# Nanobody variants against an EcoKMcrB DNA-binding domain protein

The target is the Type IV methyl-directed restriction enzyme EcoKMcrB subunit DNA-binding domain-containing protein from Methylobacteriaceae.

Target sequence: MSLGYALRRIVEEYPLARLDPPAGHPLATVIRKGAPDELRAALAPIDGPFLVKGSPGRGSKWAAIPWIAVFDPAVTTSATRGYYLVYLFPAHREAVHLSLAQGTVAAIRSHGPAAAGTHLRTSGAALRARLSDFAGALPNATITLGSAGELPEGYEAAHILGLTYDLADLGDERRLRRDLAAAVAAYRALKARGGLDLPGPPRAP

Starting nanobody, numbered sequentially along the chain: QLQLVESGGGLVQAGGSMRLSCAASRNIAKFVFGWHRQAPGKQRELVAKIYLTKTGYADSVKGRFTISRDNTKNTVYLQMNSLKVEDTAVYYCAALDLYEPRSYWGQGTQVTVSS

A model of the two together, with the target as the first chain:
Amino acid sequence: MSLGYALRRIVEEYPLARLDPPAGHPLATVIRKGAPDELRAALAPIDGPFLVKGSPGRGSKWAAIPWIAVFDPAVTTSATRGYYLVYLFPAHREAVHLSLAQGTVAAIRSHGPAAAGTHLRTSGAALRARLSDFAGALPNATITLGSAGELPEGYEAAHILGLTYDLADLGDERRLRRDLAAAVAAYRALKARGGLDLPGPPRAP
Amino acid sequence: QLQLVESGGGLVQAGGSMRLSCAASRNIAKFVFGWHRQAPGKQRELVAKIYLTKTGYADSVKGRFTISRDNTKNTVYLQMNSLKVEDTAVYYCAALDLYEPRSYWGQGTQVTVSS
Repeated sequence: MSLGYALRRIVEEYPLARLDPPAGHPLATVIRKGAPDELRAALAPIDGPFLVKGSPGRGSKWAAIPWIAVFDPAVTTSATRGYYLVYLFPAHREAVHLSLAQGTVAAIRSHGPAAAGTHLRTSGAALRARLSDFAGALPNATITLGSAGELPEGYEAAHILGLTYDLADLGDERRLRRDLAAAVAAYRALKARGGLDLPGPPRAP
Repeated sequence: QLQLVESGGGLVQAGGSMRLSCAASRNIAKFVFGWHRQAPGKQRELVAKIYLTKTGYADSVKGRFTISRDNTKNTVYLQMNSLKVEDTAVYYCAALDLYEPRSYWGQGTQVTVSS
């Protein structure tokens, strides 16, 4: 199994899988283990350490939006805080977003649920400006997930920058590895440039 | 909201064929559809599912049942061939809304397979 094949299986099979019980489901295993294993293999040539996790949902329920995340443990080990890379599978189209994203739970605690989305979008715009040198490789400033609810809308608001694959793109394993390397570089640049700390307006050069 | 109405059930002899229809009250393009059945004293089970062009079947019906859809009529079908007495059940159409994650159910239609 390859990274592209694992991602393609999730894109193609997830809508139908949602009608099955998730316990013991083969696709839940792909999301929790198969795709993370392939992602770890793709990360192996890149200095780490990295922590990789996948989630098809919690308990006996499928999530509306499944995900696979890459964490730098020095930044966070959890999708609830800090910042991380994540593959997000929108509900409304056959695609995968690769996203550099902020944790949503910390924003909710700091600002309340009503204001968290605005805060995340405002900080995301500032962080994206600090990462302007990555805009060529990671051109998407926004994503849509096609699902209502606090978590999917939070993932949209928390997105900083990234790119999107349709099904045809997932066959290009070389491109997937190159894009992952660019995403990791952006992730590291964010860490080196102060993480989520937002300085005042930039001074004229 | 989505309303679903099943039709086409009834009495059929073993070895026979029957087609069930599930008429939806609105456009069906963005829903995942399933046919479920519940035999007396048994738990409800998913027997067939469809999303876009992709389908899936329970092992007990694979090769005998075919799910299909006609988007112009907002209708999902279940073609049942080589029917067996153990296929006797109430058959329900169900739809999952991918945008707002909730399910919609029809009232059910009885299928009785006599030996």

Every structure and binding outcome here is predicted by computation, not measured.

## Around target Leu19 and Glu12

Trial 1. Binder Ser103, in CDR3, has no stable contact with the target. Would S103L strengthen the binder's grip?

Prediction: Yes, greatly, and this variant becomes the current lead. Leu103 only grazes target Leu19. A nonpolar neighbour may suit that leucine, but so light a contact does not explain the size of the gain.

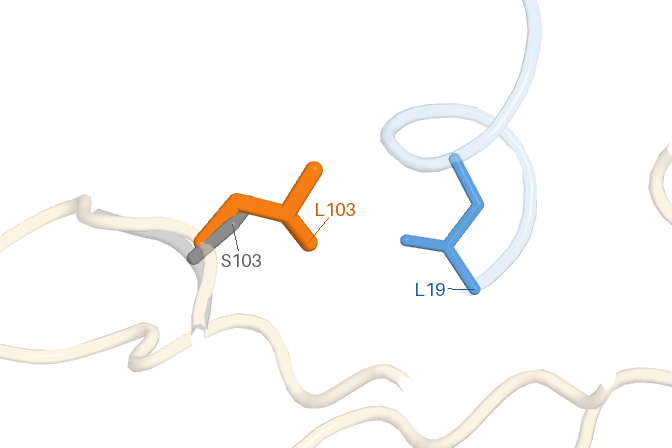
S103L beside target Leu19, with the old side chain gray, the new one orange and the target blue. In every panel, a dashed line is a polar contact in that particular model; the text follows the consensus of the predictions, so the two can differ.

Trial 2. Binder Lys54, in CDR2, lies against target Glu12 and forms a salt bridge with it. What's the binding verdict on K54R?

Prediction: Favourable, with stronger binding, so K54R joins the current lead. Arg54 keeps those contacts and adds a salt bridge to target Glu94. Its broad, positively charged tip probably helps it span both acids.

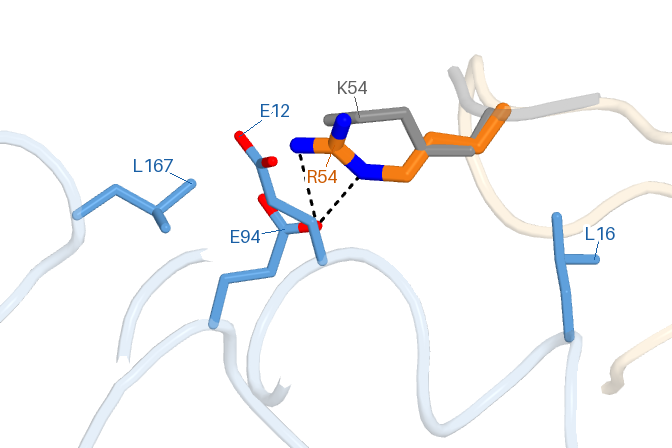
K54R among target Glu12, Leu16, Glu94 and Leu167.

Trial 3. Binder Phe33, in CDR1, just brushes target Leu19. How would you characterise the effect of F33I?

Prediction: Neutral. Binding is essentially unaltered, and Phe33 stays. Ile33 touches Leu19 just as lightly, and a new backbone hydrogen bond between binder Leu98 and target Ser147 brings no evident benefit.

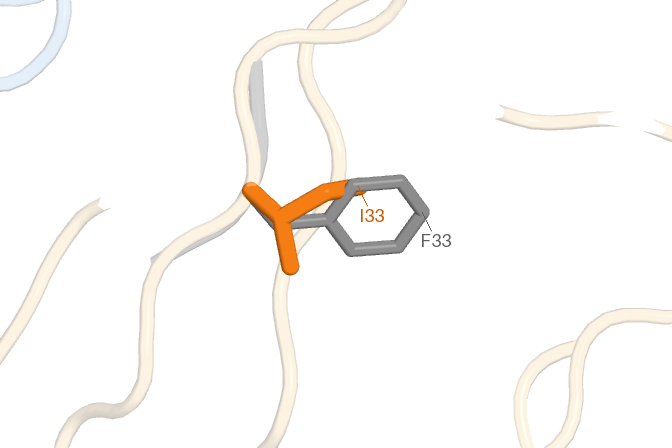
F33I, with no target residue near enough to draw.

## The binder's CDR loops

Trial 4. Binder Leu52, in CDR2, rests on target Glu94, and binder Leu98, in CDR3, on target Arg18. Would L52Q/L98Y tighten the grip?

Prediction: No, it weakens the grip severely, and neither replacement is kept. The modelled binder has no reliable placement, so its contacts are unknown. Tyrosine may be too bulky beside Arg18, but either change could be responsible.

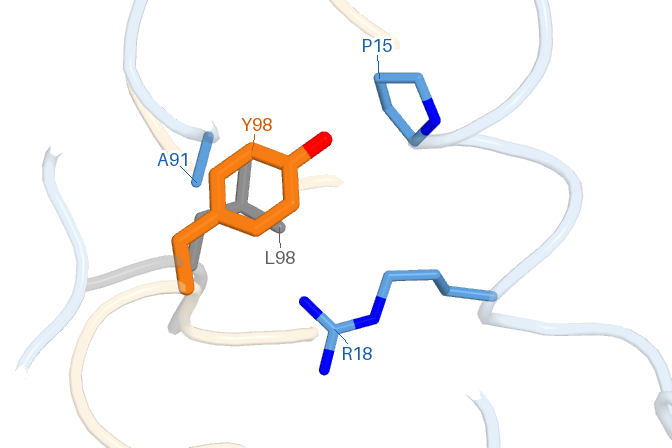
L98Y near target Pro15, Arg18 and Ala91.

Trial 5. In the binder's CDR2, Ile50 skims target Leu16, while Tyr51 covers target Pro15 and Leu16. What's the verdict on I50Y/Y51L?

Prediction: Unfavourable, with much weaker binding, so the current lead stands. No dependable bound arrangement emerges. Shifting the aromatic ring along by one position may disturb the fit to this nonpolar patch, though the two effects cannot be separated.

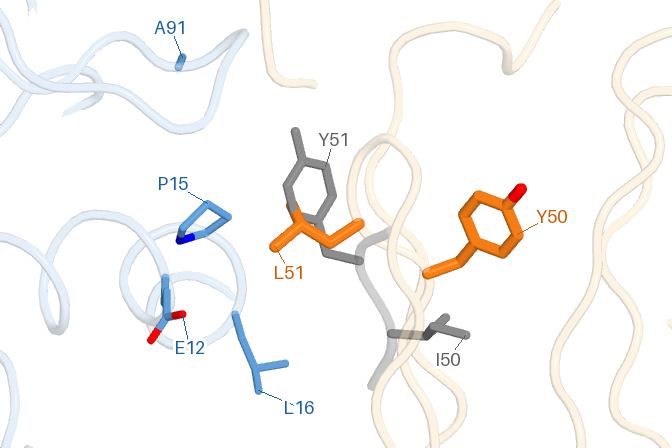
I50Y/Y51L with target Glu12, Pro15, Leu16 and Ala91.

Trial 6. Binder Phe33 grazes target Leu19, and binder Pro101, in CDR3, lightly touches target Arg18, Ala64, Ser147 and Ala148. How does F33V/P101D affect binding?

Prediction: Favourably. Binding improves, and both replacements enter the current lead. Val33 still only grazes Leu19, whereas Asp101 forms a salt bridge with Arg18 and sits against Ala64. Binder Leu96 and Leu98 lose their packing against target Leu19 and Arg18, respectively. The new charge pair is a plausible cause, but neither replacement is tested alone.

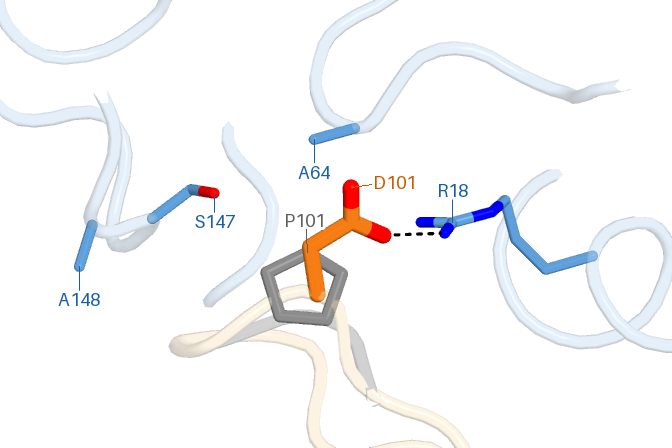
P101D among target Arg18, Ala64, Ser147 and Ala148.

## Facing target Glu12 and Glu94

Trial 7. Binder Arg54 forms salt bridges with target Glu12 and Glu94, while binder Leu98 now only brushes target Arg18, Ala91, Gly146 and Ser147. Would R54H/L98N strengthen binding?

Prediction: No, binding weakens sharply, and the pair is dropped. His54 lies against target Glu12 and Leu16 and hydrogen-bonds to Glu94, without salt bridges. Asn98 rests on Ala91, hydrogen-bonds to Arg18 and makes a backbone hydrogen bond with Ser147. Binder Asp101 loses its packing against target Ala64. Histidine is mostly uncharged, which may contribute, although Asn98 could matter too.

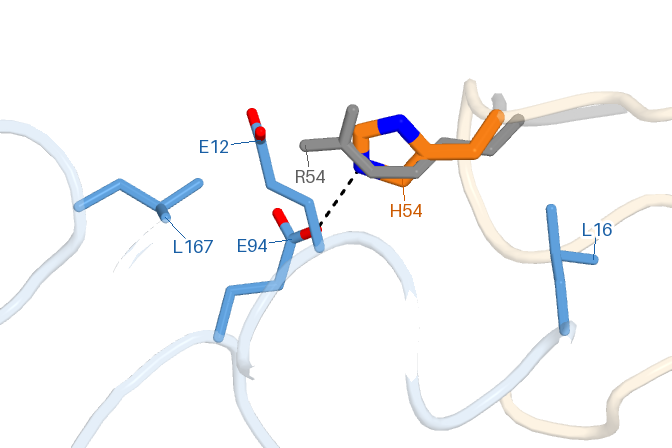
R54H with target Glu12, Leu16, Glu94 and Leu167.

Trial 8. Binder Arg54 pairs with both target glutamates in a lead that now includes Val33 and Asp101. What's the binding verdict on R54K?

Prediction: Indifferent, with no real change, so Arg54 remains. Lys54 hydrogen-bonds to the backbone of Glu12 and, unlike the starting lysine, forms a salt bridge with Glu94. Read with trial 2, this suggests that getting a positive charge to Glu94 matters more than which side chain carries it.

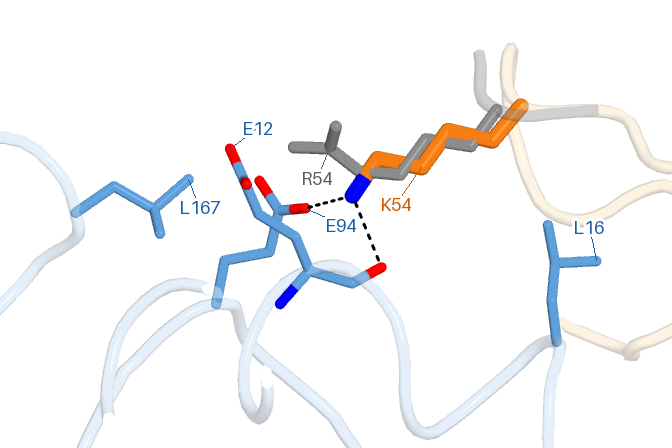
R54K beside target Glu12, Leu16, Glu94 and Leu167.

Trial 9. Besides its salt bridges, binder Arg54 lies against target Glu12. How would you characterise the effect of R54F?

Prediction: Unfavourable. Binding suffers, and the current lead is unchanged. Phe54 presses against target Glu12 and Glu94 but cannot pair with their charges. Packing alone apparently does not substitute for a salt bridge here.

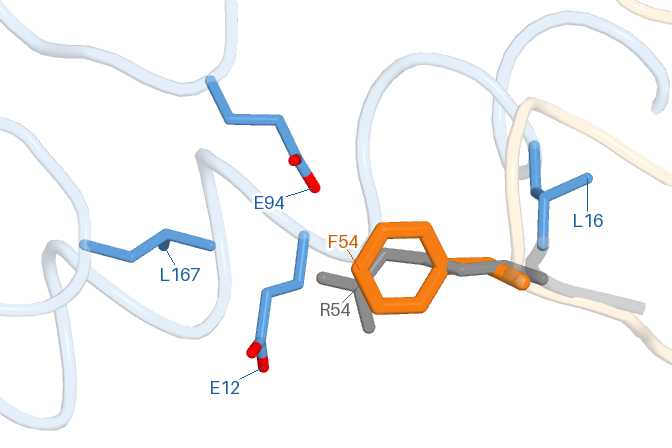
R54F among target Glu12, Leu16, Glu94 and Leu167.

## The target helix around Leu16 and the nearby loops

Trial 10. Binder Lys49, in CDR2, lies along target Leu16, hydrogen-bonds to its backbone and forms a salt bridge with target Asp20. Would K49F strengthen the grip?

Prediction: No, the grip is far weaker, and Lys49 stays. Phe49 still meets Leu16 but loses the polar links, probably the main cost. Binder Val32 and Tyr51 also slip off Leu16. New hydrogen bonds from binder His36 to target Asp20 and the Leu19 backbone do not compensate, nor does binder Leu46 settling against Leu16.

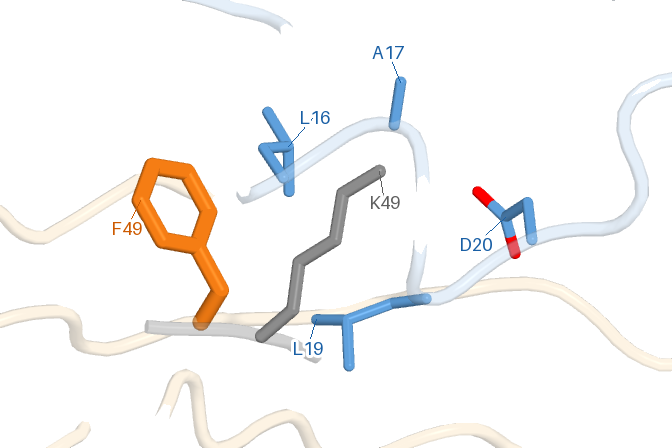
K49F facing target Leu16, Ala17, Leu19 and Asp20.

Trial 11. Binder Leu52 now only grazes target Glu94. Binder Tyr99, in CDR3, lies along the target loop of Gly146, Ser147 and Ala148, bonding backbone to backbone with Ala148. What's the verdict on L52I/Y99W?

Prediction: Indifferent. Binding hardly changes, and neither replacement is carried forward. Ile52 has no lasting target contact. Trp99 preserves the loop contacts, and both it and binder Leu98 gain backbone hydrogen bonds to Ser147. The loop seems to accept either aromatic ring, perhaps because backbone bonding needs no particular side chain.

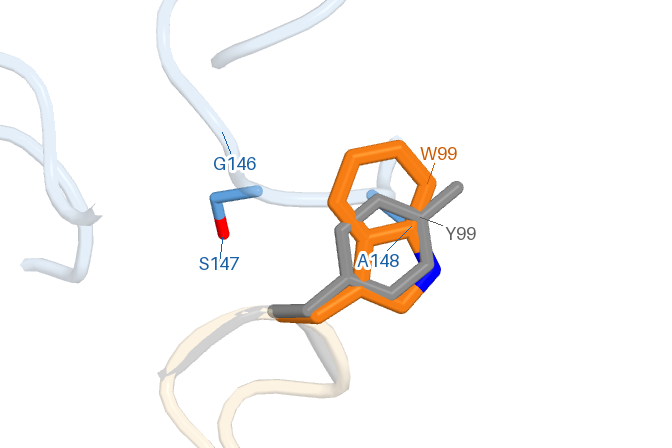
Y99W along target Gly146, Ser147 and Ala148.

Trial 12. Binder Tyr51 covers target Pro15 and Leu16. How does Y51V affect binding?

Prediction: Unfavourably. Binding weakens, so Tyr51 is retained. Val51 reaches the same residues, but its short, branched side chain probably buries less of their nonpolar surface than a broad ring does.

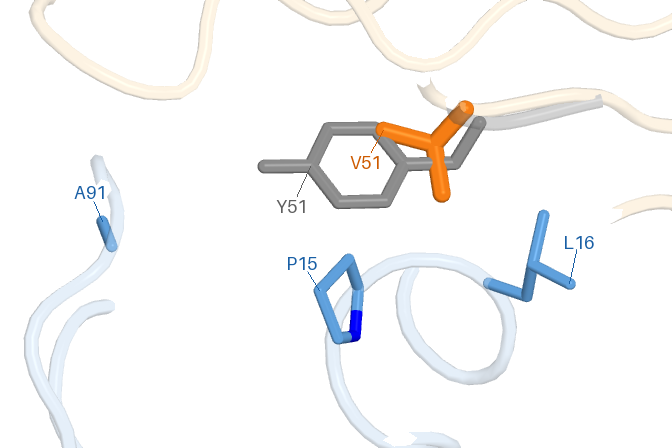
Y51V beside target Pro15, Leu16 and Ala91.

Trial 13. Binder Leu52 makes only glancing contact with target Glu94. Would L52R tighten the binder's hold?

Prediction: No, binding stays roughly where it is, and Leu52 remains. Arg52 hydrogen-bonds to the backbone of target His92 but forms no salt bridge with Glu94. Simply placing a positive charge near an acid appears insufficient.

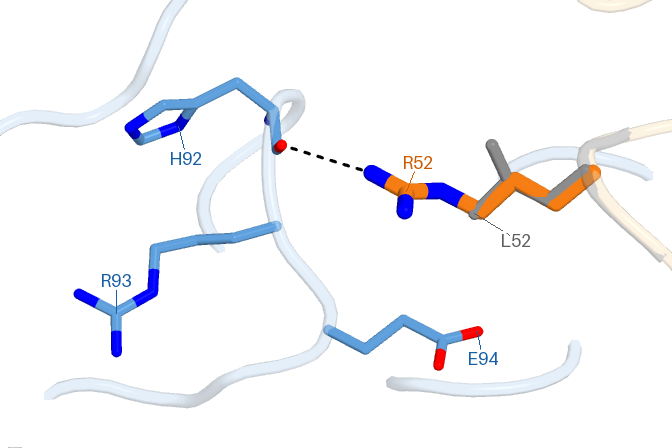
L52R near target His92, Arg93 and Glu94.

Trial 14. Binder Val32, in CDR1, nestles among target Pro15, Leu16 and Leu19, while binder Leu98 skims target Arg18, Ala91, Gly146 and Ser147. What's the binding verdict on V32Y/L98Y?

Prediction: Unfavourable, with far weaker binding, and both are set aside. The complex is too uncertain for contacts to be read. Either ring could crowd the helix. L98Y also appears in trial 4, but never alone, so its share is unknown.

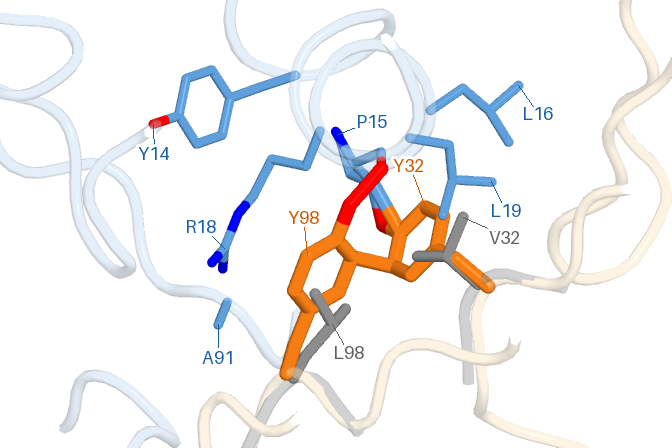
V32Y/L98Y with target Tyr14, Pro15, Leu16, Arg18, Leu19 and Ala91.

Trial 15. Binder Lys49 links to target Asp20 and the Leu16 backbone. How would you characterise the effect of K49Y?

Prediction: Strongly unfavourable. Binding suffers badly, and the current lead holds. Tyr49 keeps only the packing against Leu16. As with phenylalanine, binder Val32 and Tyr51 slip off Leu16, while binder His36 hydrogen-bonds to target Asp20 and the Leu19 backbone. A ring with a hydroxyl apparently cannot replace lysine's flexible chain and charged tip.

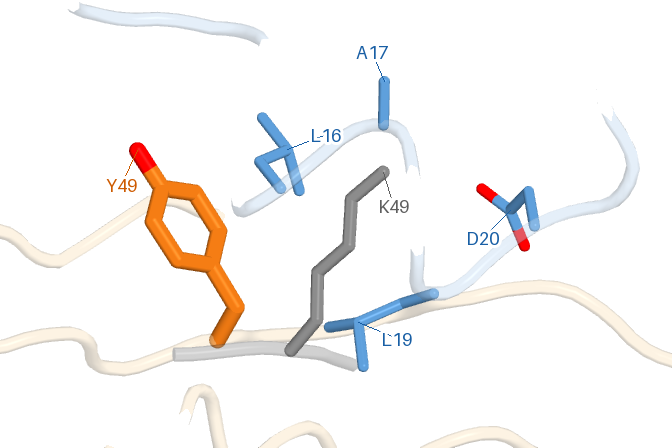
K49Y facing target Leu16, Ala17, Leu19 and Asp20.

Trial 16. Binder Gly34, in CDR1, scarcely reaches target Leu19. Would G34N strengthen the grip?

Prediction: No, it weakens the grip, and Gly34 is kept. Binder Asn34 and Lys49 both settle against Leu19, but binder Asp101 loses its packing against target Ala64. An added side chain may nudge the binder out of position despite the new contacts.

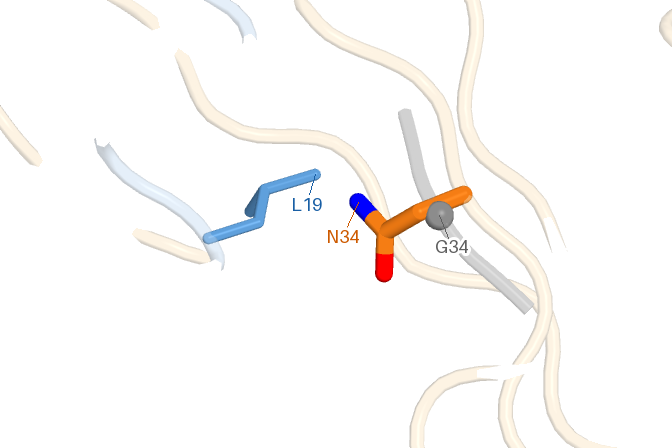
G34N beside target Leu19.

## The whole interface

The best design overall is the lead from trial 6, carrying F33V/K54R/P101D/S103L. It is predicted to bind far better than the starting design, with a well-defined modelled interface.

Final sequence: QLQLVESGGGLVQAGGSMRLSCAASRNIAKFVVGWHRQAPGKQRELVAKIYLTRTGYADSVKGRFTISRDNTKNTVYLQMNSLKVEDTAVYYCAALDLYEDRLYWGQGTQVTVSS

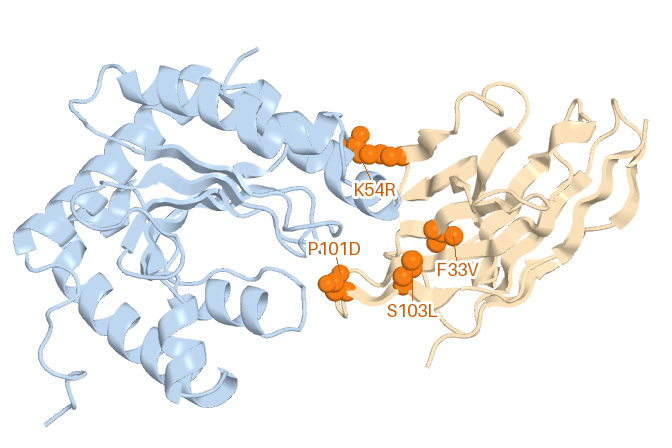
The final complex, with the target pale blue, the binder pale orange and the F33V/K54R/P101D/S103L side chains as orange spheres.

The predictions favour nonpolar cover for target Pro15, Leu16 and Leu19, supplied by binder Val32, framework Leu46 and the ring of Tyr51. Nearby they strongly favour leucine over serine at binder position 103, for reasons the contacts leave unclear.

Around this patch, they favour matched charges: binder Lys49 against target Asp20, and arginine or lysine at binder position 54, provided it reaches target Glu94. Target Arg18 is met by binder Leu96 and Asp101, although the aspartate's predicted benefit is seen only alongside Val33. At binder position 99, tyrosine or tryptophan appears to suit the target loop from Gly146 to Ala148.

In the binder, the predictions argue against aromatic rings at 49, phenylalanine at 54, shrinking Tyr51 to valine and enlarging Gly34 to asparagine. They also disfavour I50Y/Y51L and every tested pair that replaces Leu98, without showing which member of each pair is responsible.